Engineer: The target is a bacterial acyl carrier protein: MSKKIFKTIELHGSKSGEISLCNLSNPYGIGSSDILSIGVALKKESGIDWKVHIPYENLKDLITALQEIEKNNT

The starting antibody Fv, numbered sequentially along each chain, is: VH: QVQLVQSGAEVKKPGSSVKVSCKASGYNFNSFAYSWVRQAPGQGLEWIGGIDLEDNVINYNAKFQGRVTITVDKSTTTAYMELSSLRSEDTAVYFCARSDPFADFTLMAVWGQGTTVTVSS VL: DIQMTQSPSSLSASVGDRVTITCKASQSISSYLAWYQQKPGKAPKFLIYAADNRYSGVPDRFSGSGSGTDFTLTISSLQPEDFATYFCQQTYDNPPTFGQGTKLEIK

This is the structural model for those sequences.
Amino acid sequence: MSKKIFKTIELHGSKSGEISLCNLSNPYGIGSSDILSIGVALKKESGIDWKVHIPYENLKDLITALQEIEKNNT
Amino acid sequence: QVQLVQSGAEVKKPGSSVKVSCKASGYNFNSFAYSWVRQAPGQGLEWIGGIDLEDNVINYNAKFQGRVTITVDKSTTTAYMELSSLRSEDTAVYFCARSDPFADFTLMAVWGQGTTVTVSS
Amino acid sequence: DIQMTQSPSSLSASVGDRVTITCKASQSISSYLAWYQQKPGKAPKFLIYAADNRYSGVPDRFSGSGSGTDFTLTISSLQPEDFATYFCQQTYDNPPTFGQGTKLEIK
């Protein structure tokens, strides 16, 4: 399994927190499809506090939903 | 403060072994990945191997196969690299490096100060 | 192993200059490329990851670009503290491999 960072985003309202977007290879064993991992660290140096795996097949719908949320709340 | 502090310089004879330590502080040692990289005098950087403590993965550069062992002591938050059957071409500065929280050991974000190993007969 | 080739091997520049250093991979590495700065007697300093993302604390005069096999590090206005050797490194596959370095000297 390998983890390759696409992007990190400073976690608003934290001293050193981060949101990270990573490609995860072989997440469920050798030969499993790559997946997007979204992680949150409340304090970067304490490591990841939680993460979620999002199949790339869901990415278009997720982006659409997030854009709608942003429009309605900012 | 995030810090990697390495053991002191070593002078070794050919055929012997060296074990370099890398003491971590200021963060959760077990949540990161670690690499060892060396740099011969006036030369570029060469990856030796790495260990991912979150995913329990270890990998070595095939060039060092059979001569290198990477270990950790979680109780002292210390990583180790041991290189055996030393030759004069192993003379280099040896660095430990830590990944970023969300990356594997191929991303080397934080570096130790380096340990000079001199191999001479 | 993936070979990383940097150009030029060295260059001279003046404070205030715009400097471009290139790095070529022997095969596609997508955008999985990092840049490092190293001063004599010091450990490398992490600058850029994923081809174009600045690491925390890196001045915005440093920028990276590229994908596939061809990558660039640009320093938009050279400062006295920027004279160093720069390395690219692929983070795509094992073993991770480094370019041979580009030495940036004061003119």

Analyst: All structures and binding changes here are computed predictions, not laboratory measurements.

Engineer: Assume the heavy-chain edit D to Y at position 104 is introduced. Is binding predicted to drop?

Analyst: Yes, it's predicted to drop sharply. In CDR-H3, D104 forms a salt bridge with target K4 and hydrogen-bonds to the backbone of target K3. The tyrosine candidate has no reliable pose, but replacing a small acid with a bulky neutral ring probably spoils that fit.

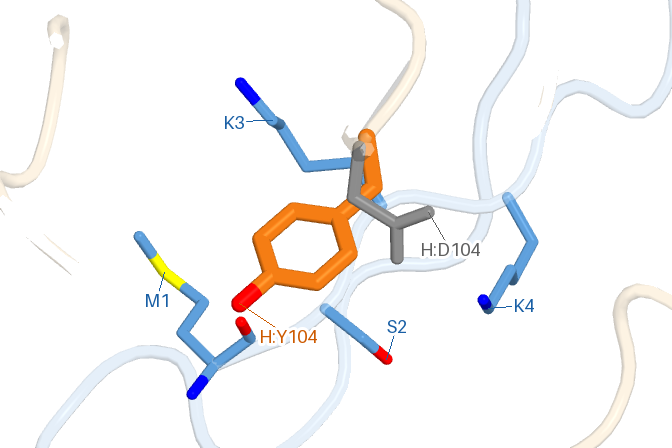
Heavy-chain D to Y at position 104 is overlaid on the earlier pose near target K3 and K4, with the old side chain gray, the new one orange and target residues blue. The close-ups each come from a single predicted structure, whose polar contacts are dashed; only those that persist from model to model count as bonds in the text.

Engineer: How would light-chain A to V at position 50 change the interaction?

Analyst: It would be expected to weaken it. This CDR-L2 alanine only grazes target I5 and F6. With valine the placement is uncertain, so crowding by the branched side chain is just a possible explanation.

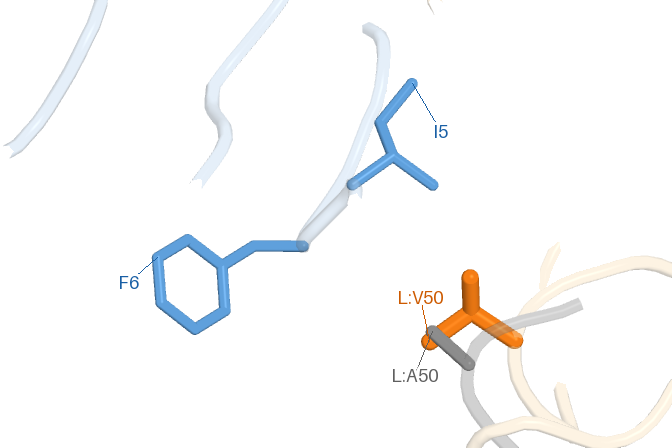
Light-chain A to V at position 50 is shown beside target I5 and F6.

Engineer: I'm deciding whether to order heavy-chain F to Y at position 102. Does it bind better or worse?

Analyst: Neither, it's predicted to be about the same, so the working design keeps F102. That CDR-H3 ring rests against target I5, S20, G39, V40, A41 and I48. Tyrosine shifts toward target K3, C22 and K51 and hydrogen-bonds to S37. Losses elsewhere may offset this: heavy-chain D55 leaves target M1, and heavy-chain D104 loses a hydrogen bond to the target K3 backbone.

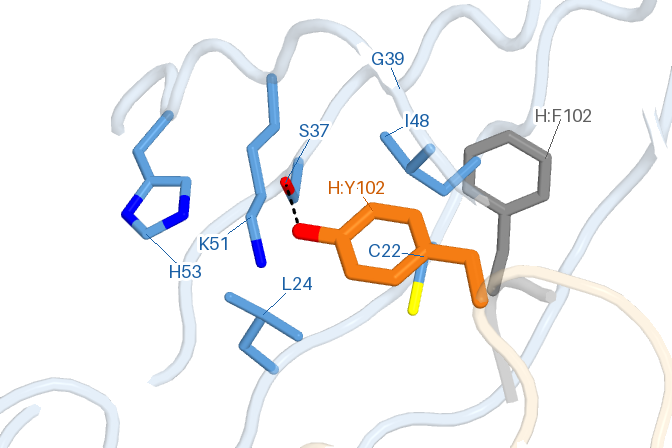
Heavy-chain F to Y at position 102 is shown among target C22, S37, G39, I48 and K51.

Engineer: Does a candidate with heavy-chain A to K at position 103 bind less or more avidly?

Analyst: Far less avidly, by prediction. A103 in CDR-H3 sits against target I5. No dependable pose emerges for lysine, which is plausibly too long and too charged for that hydrophobic contact.

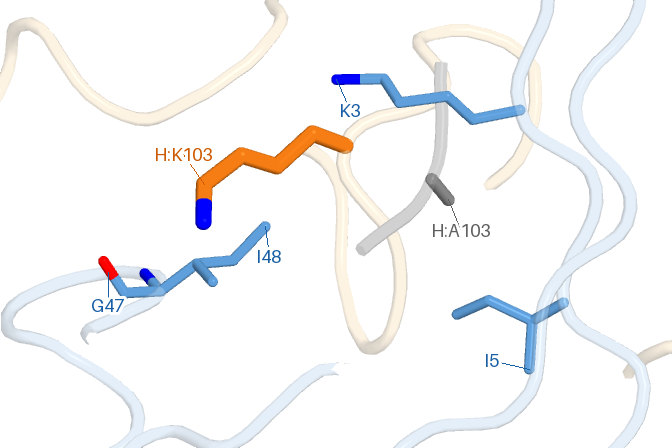
Heavy-chain A to K at position 103 is overlaid on the earlier pose near target K3, I5 and I48.

Engineer: Tighter or looser after two light-chain edits, Y to T at position 32 and N to V at position 53?

Analyst: Much looser in the model. Y32 in CDR-L1 lies against target K4, and N53 in CDR-L2 hydrogen-bonds to the target F6 backbone. Threonine has less reach and valine's side chain cannot hydrogen-bond. Either could matter, and the new pose is too uncertain to tell.

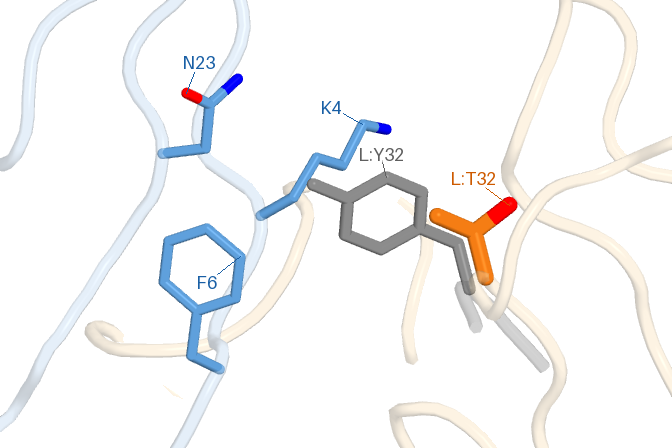
Light-chain Y to T at position 32 is overlaid on the earlier pose near target K4, F6 and N23.

Engineer: Assume light-chain Y to D at position 49 and Y to W at position 55. Is binding predicted to drop?

Analyst: Yes, a large drop is predicted, with no settled pose. Framework Y49 contacts target I5 and hydrogen-bonds to T8, whereas Y55 in CDR-L2 only brushes target K44. Position 49 has more to lose, though the pair doesn't separate their effects.

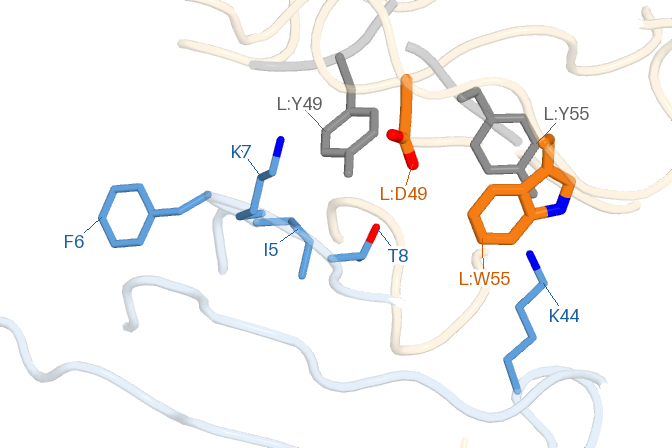
Light-chain Y to D at position 49 and Y to W at position 55 appear with target I5, T8 and K44.

Engineer: How would heavy-chain S to K at position 31 with light-chain N to D at position 53 change the interaction?

Analyst: It's predicted to weaken it. S31 in CDR-H1 scarcely reaches target S46 and G47. Aspartate lacks the amide donor that light-chain N53 may offer the target F6 backbone, but without a trustworthy pose, blaming it is conjecture.

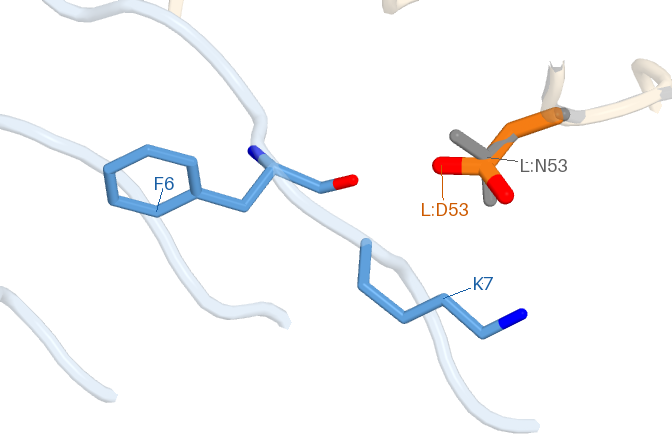
Light-chain N to D at position 53 is overlaid on the earlier pose near target F6 and K7.

Engineer: I'm considering ordering light-chain Y to W at position 32. Better or worse?

Analyst: Better; predicted binding improves, and W32 joins the working design. Tryptophan keeps the contact with target K4 and extends to I5 and F6. The broader ring likely buries more hydrophobic surface, outweighing the loss of heavy-chain D55's contact with target M1.

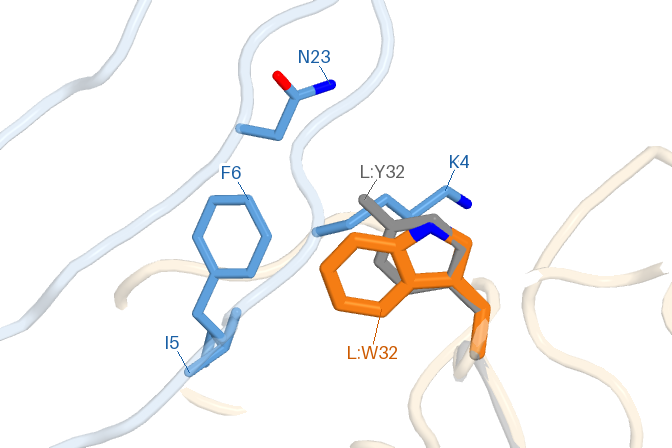
Light-chain Y to W at position 32 is shown with target K4, I5, F6 and N23.

Engineer: With heavy-chain F to D at position 102 and light-chain W to D at position 32, is binding less or more avid than the new working design's?

Analyst: Far less avid, as modelled. Both rings cover hydrophobic target surface, including I5, and both become small acids. The candidate can't be placed with confidence, and either loss might be responsible.

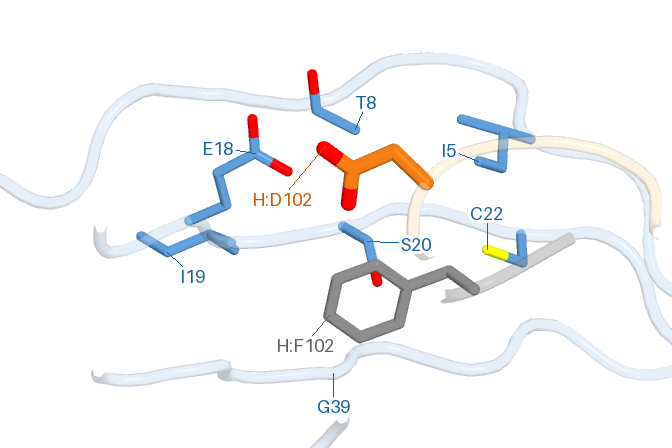
Heavy-chain F to D at position 102 is overlaid on the earlier pose near target I5, E18, S20 and C22.

Engineer: Tighter or looser after heavy-chain S to K at position 31 and F to D at position 102, plus light-chain D to S at position 93?

Analyst: Tighter, by prediction, and all three carry forward. Heavy-chain K31 reaches further than serine, contacting target G47 and hydrogen-bonding to the I48 backbone. Heavy-chain D102 trades some of the ring's packing for a hydrogen bond to target S20 and a salt bridge with K51. Heavy-chain D100 also no longer sits near the like-charged target E18. Position 93, in CDR-L3, has no steady contact before or after.

No single edit earns the credit. However, K31 and D102 can evidently be accommodated, which casts suspicion on their earlier partners, the aspartates at light-chain positions 53 and 32.

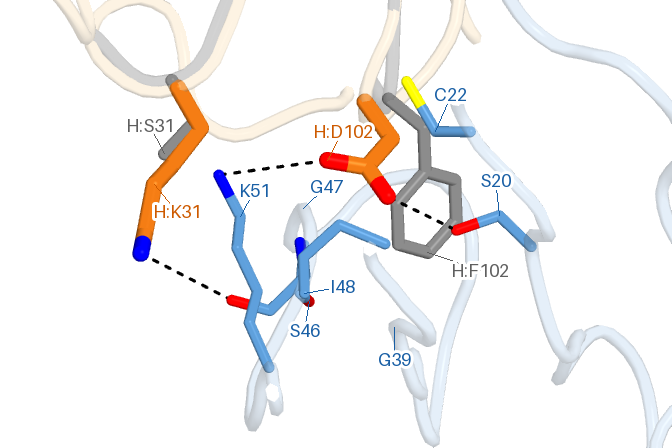
Heavy-chain F to D at position 102 and S to K at position 31 appear with target S20, G47, I48 and K51.

Engineer: Assume heavy-chain V to E at position 57 is added. Is binding predicted to drop?

Analyst: No, it's predicted to stay level, and the edit isn't kept. This CDR-H2 valine makes no lasting contact. Glutamate hydrogen-bonds to the target M1 backbone, but heavy-chain D55 loses its salt bridge with target K3, perhaps cancelling the gain.

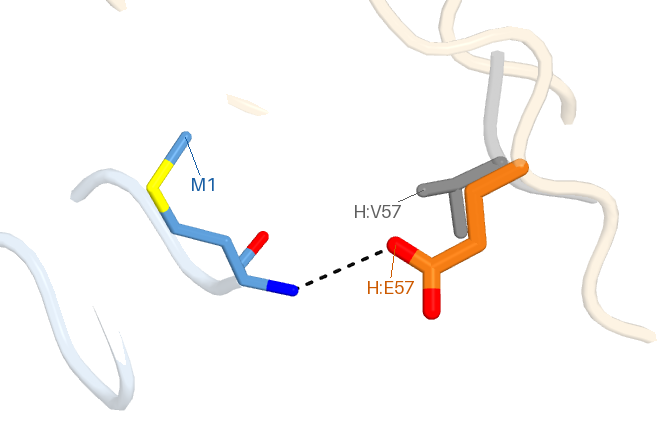
Heavy-chain V to E at position 57 is shown beside target M1.

Engineer: How would heavy-chain D to N at position 102 with light-chain S to I at position 31 change the interaction?

Analyst: It's expected to strengthen it, and both enter the working design. N102 gives up the salt bridge with target K51 but still hydrogen-bonds to S20 and contacts C22 and I48. In CDR-L1, I31 meets target F6, where serine had no steady contact. That hydrophobic addition may help, though neither edit is assessed alone.

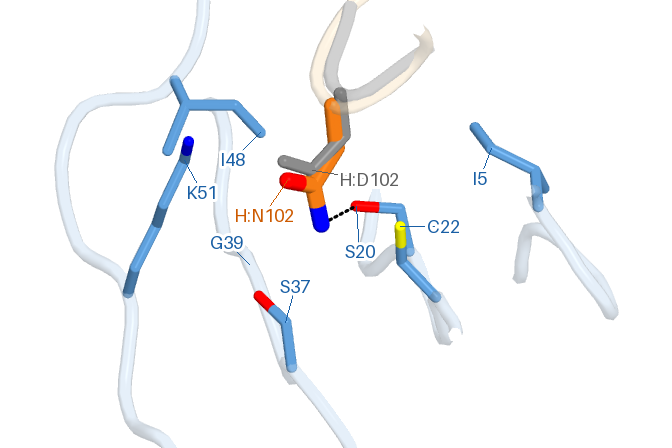
Heavy-chain D to N at position 102 is shown among target S20, C22, I48 and K51.

Engineer: I might order heavy-chain D to R at position 100 and N to F at position 102, with light-chain T to D at position 91. Better or worse?

Analyst: Much worse; predicted binding falls steeply. In CDR-H3, R100 exchanges the salt bridge with target K44 for one with E18, and F102 loses the hydrogen bond to target S20. Position 91 in CDR-L3 keeps its backbone hydrogen bond to target K4. Although light-chain S56 gains a bond to target K44, heavy-chain Y27 and N28 lose their hold on the target helix at E45 and S46. That suggests the edits together shift the antibody.

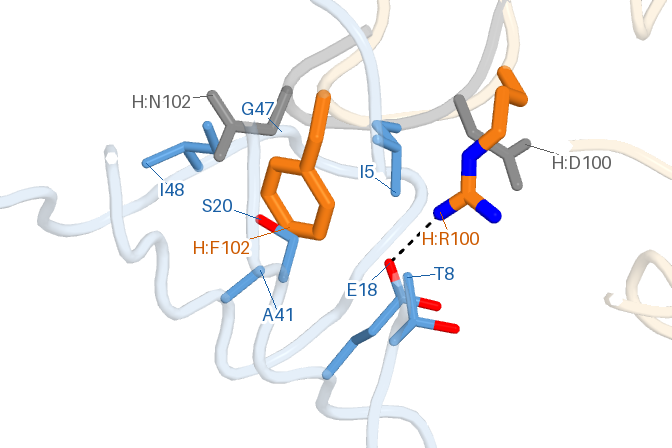
Heavy-chain N to F at position 102 and D to R at position 100 appear with target I5, E18, S20 and I48.

Engineer: Does heavy-chain T to D at position 106 make binding less or more avid?

Analyst: Less avid, the model predicts. T106 in CDR-H3 hydrogen-bonds to target K4, while aspartate merely skims K3 and K4 despite their opposite charge. Heavy-chain D104 loses its backbone pairing with target K3 and its packing against K4, and heavy-chain K31 slips off target G47. The extra acid may unsettle the loop.

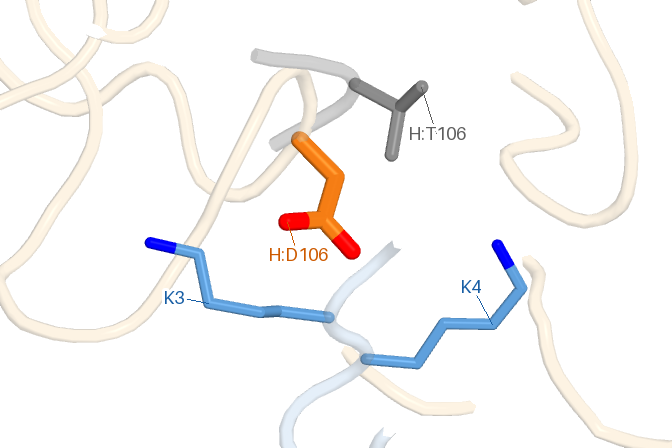
Heavy-chain T to D at position 106 is shown beside target K3 and K4.

Engineer: Tighter or looser after light-chain Y to S at position 49?

Analyst: Far looser, as computed. Y49 lies against target I5 and K7 and hydrogen-bonds to T8's backbone and side chain, and serine keeps none of this. Light-chain N53 settles against target K7 but loses its hydrogen bonds to F6 and K7. This lone edit suggests the framework tyrosine both anchors the target strand and supports a neighbour.

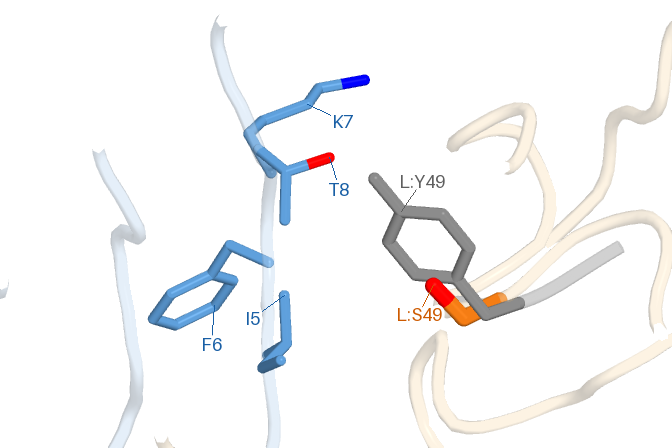
Light-chain Y to S at position 49 is shown with target I5, F6, K7 and T8.

Engineer: Assume heavy-chain A to I at position 103 and light-chain W to I at position 32. Is binding predicted to drop?

Analyst: Yes, it's predicted to drop greatly, leaving no credible pose. A103 touches target I5, and light-chain W32 now spans target K4, I5, F6 and N23. Isoleucine is hydrophobic, but may be too bulky at the first site, too small at the second, or both.

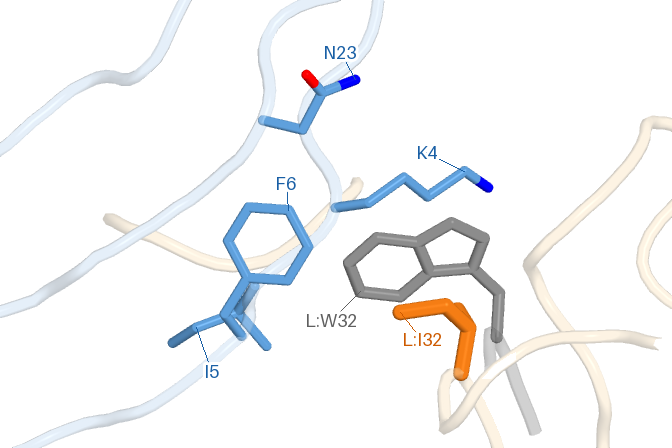
Light-chain W to I at position 32 is shown with target K4, I5, F6 and N23.

Engineer: How would heavy-chain G to S at position 26 with light-chain A to F at position 50 change the interaction?

Analyst: It's predicted to weaken it severely. G26 in CDR-H1 hardly meets target E45, while light-chain A50 now nestles against target F6. The new contacts are uncertain. Crowding at position 50 would fit the valine result too, but losing glycine's flexibility could contribute.

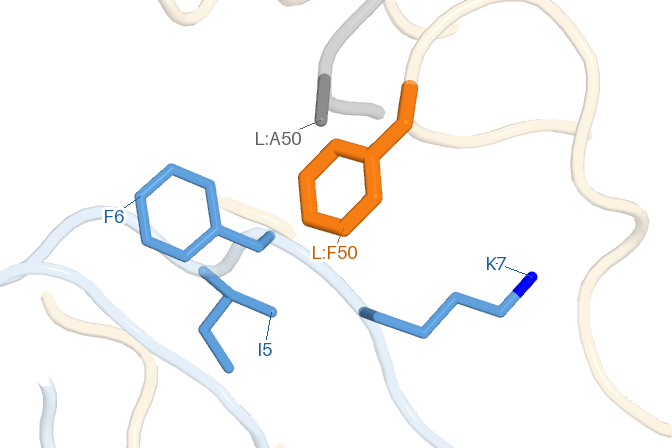
Light-chain A to F at position 50 is shown beside target I5, F6 and K7.

Engineer: Which design comes out best overall?

Analyst: This one, predicted to bind far better than the start: VH: QVQLVQSGAEVKKPGSSVKVSCKASGYNFNKFAYSWVRQAPGQGLEWIGGIDLEDNVINYNAKFQGRVTITVDKSTTTAYMELSSLRSEDTAVYFCARSDPNADFTLMAVWGQGTTVTVSS VL: DIQMTQSPSSLSASVGDRVTITCKASQSISIWLAWYQQKPGKAPKFLIYAADNRYSGVPDRFSGSGSGTDFTLTISSLQPEDFATYFCQQTYSNPPTFGQGTKLEIK

Its heavy-chain edits are S to K at position 31 and F to N at position 102. Its light-chain edits are S to I at position 31, Y to W at position 32 and D to S at position 93. The interface is modelled with confidence.

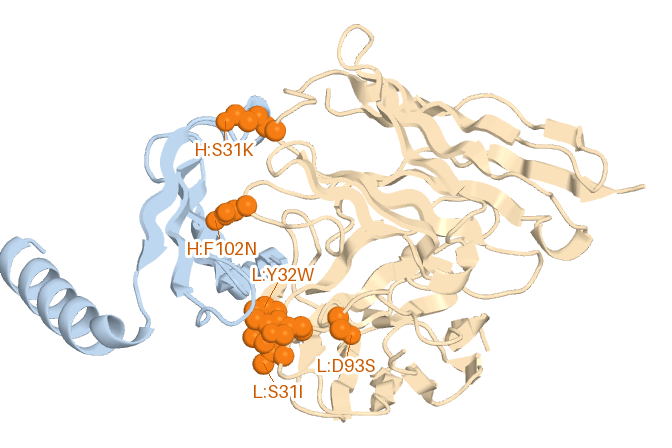
The whole final complex shows the target in pale blue and the binder in pale orange, with side chains that differ from the start as orange spheres.

Engineer: What does this target want from a binder?

Analyst: Along the target strand from K4 to T8, the predictions favor large aromatics at light-chain W32 and Y49, with small alanines at light-chain position 50 and heavy-chain position 103. Hydrophobic light-chain I31 and hydrogen-bonding N53 appear to suit target F6, though that evidence comes from combined edits.

They also favor acids facing the target's lysines: heavy-chain D52, E54 and D55 at target K3, heavy-chain D104 at target K4, and heavy-chain D100 at target K44. Heavy-chain Y27, N28, K31 and F32 hold the target from E45 to I48. Heavy-chain position 102 accepts rings or small polar residues, with asparagine bonding to target S20 in the best design.

The predictions argue against shrinking the two light-chain aromatics, enlarging the two alanines, replacing heavy-chain D104 with a ring, or swapping neutral heavy-chain T106 for an acid merely because lysines are near.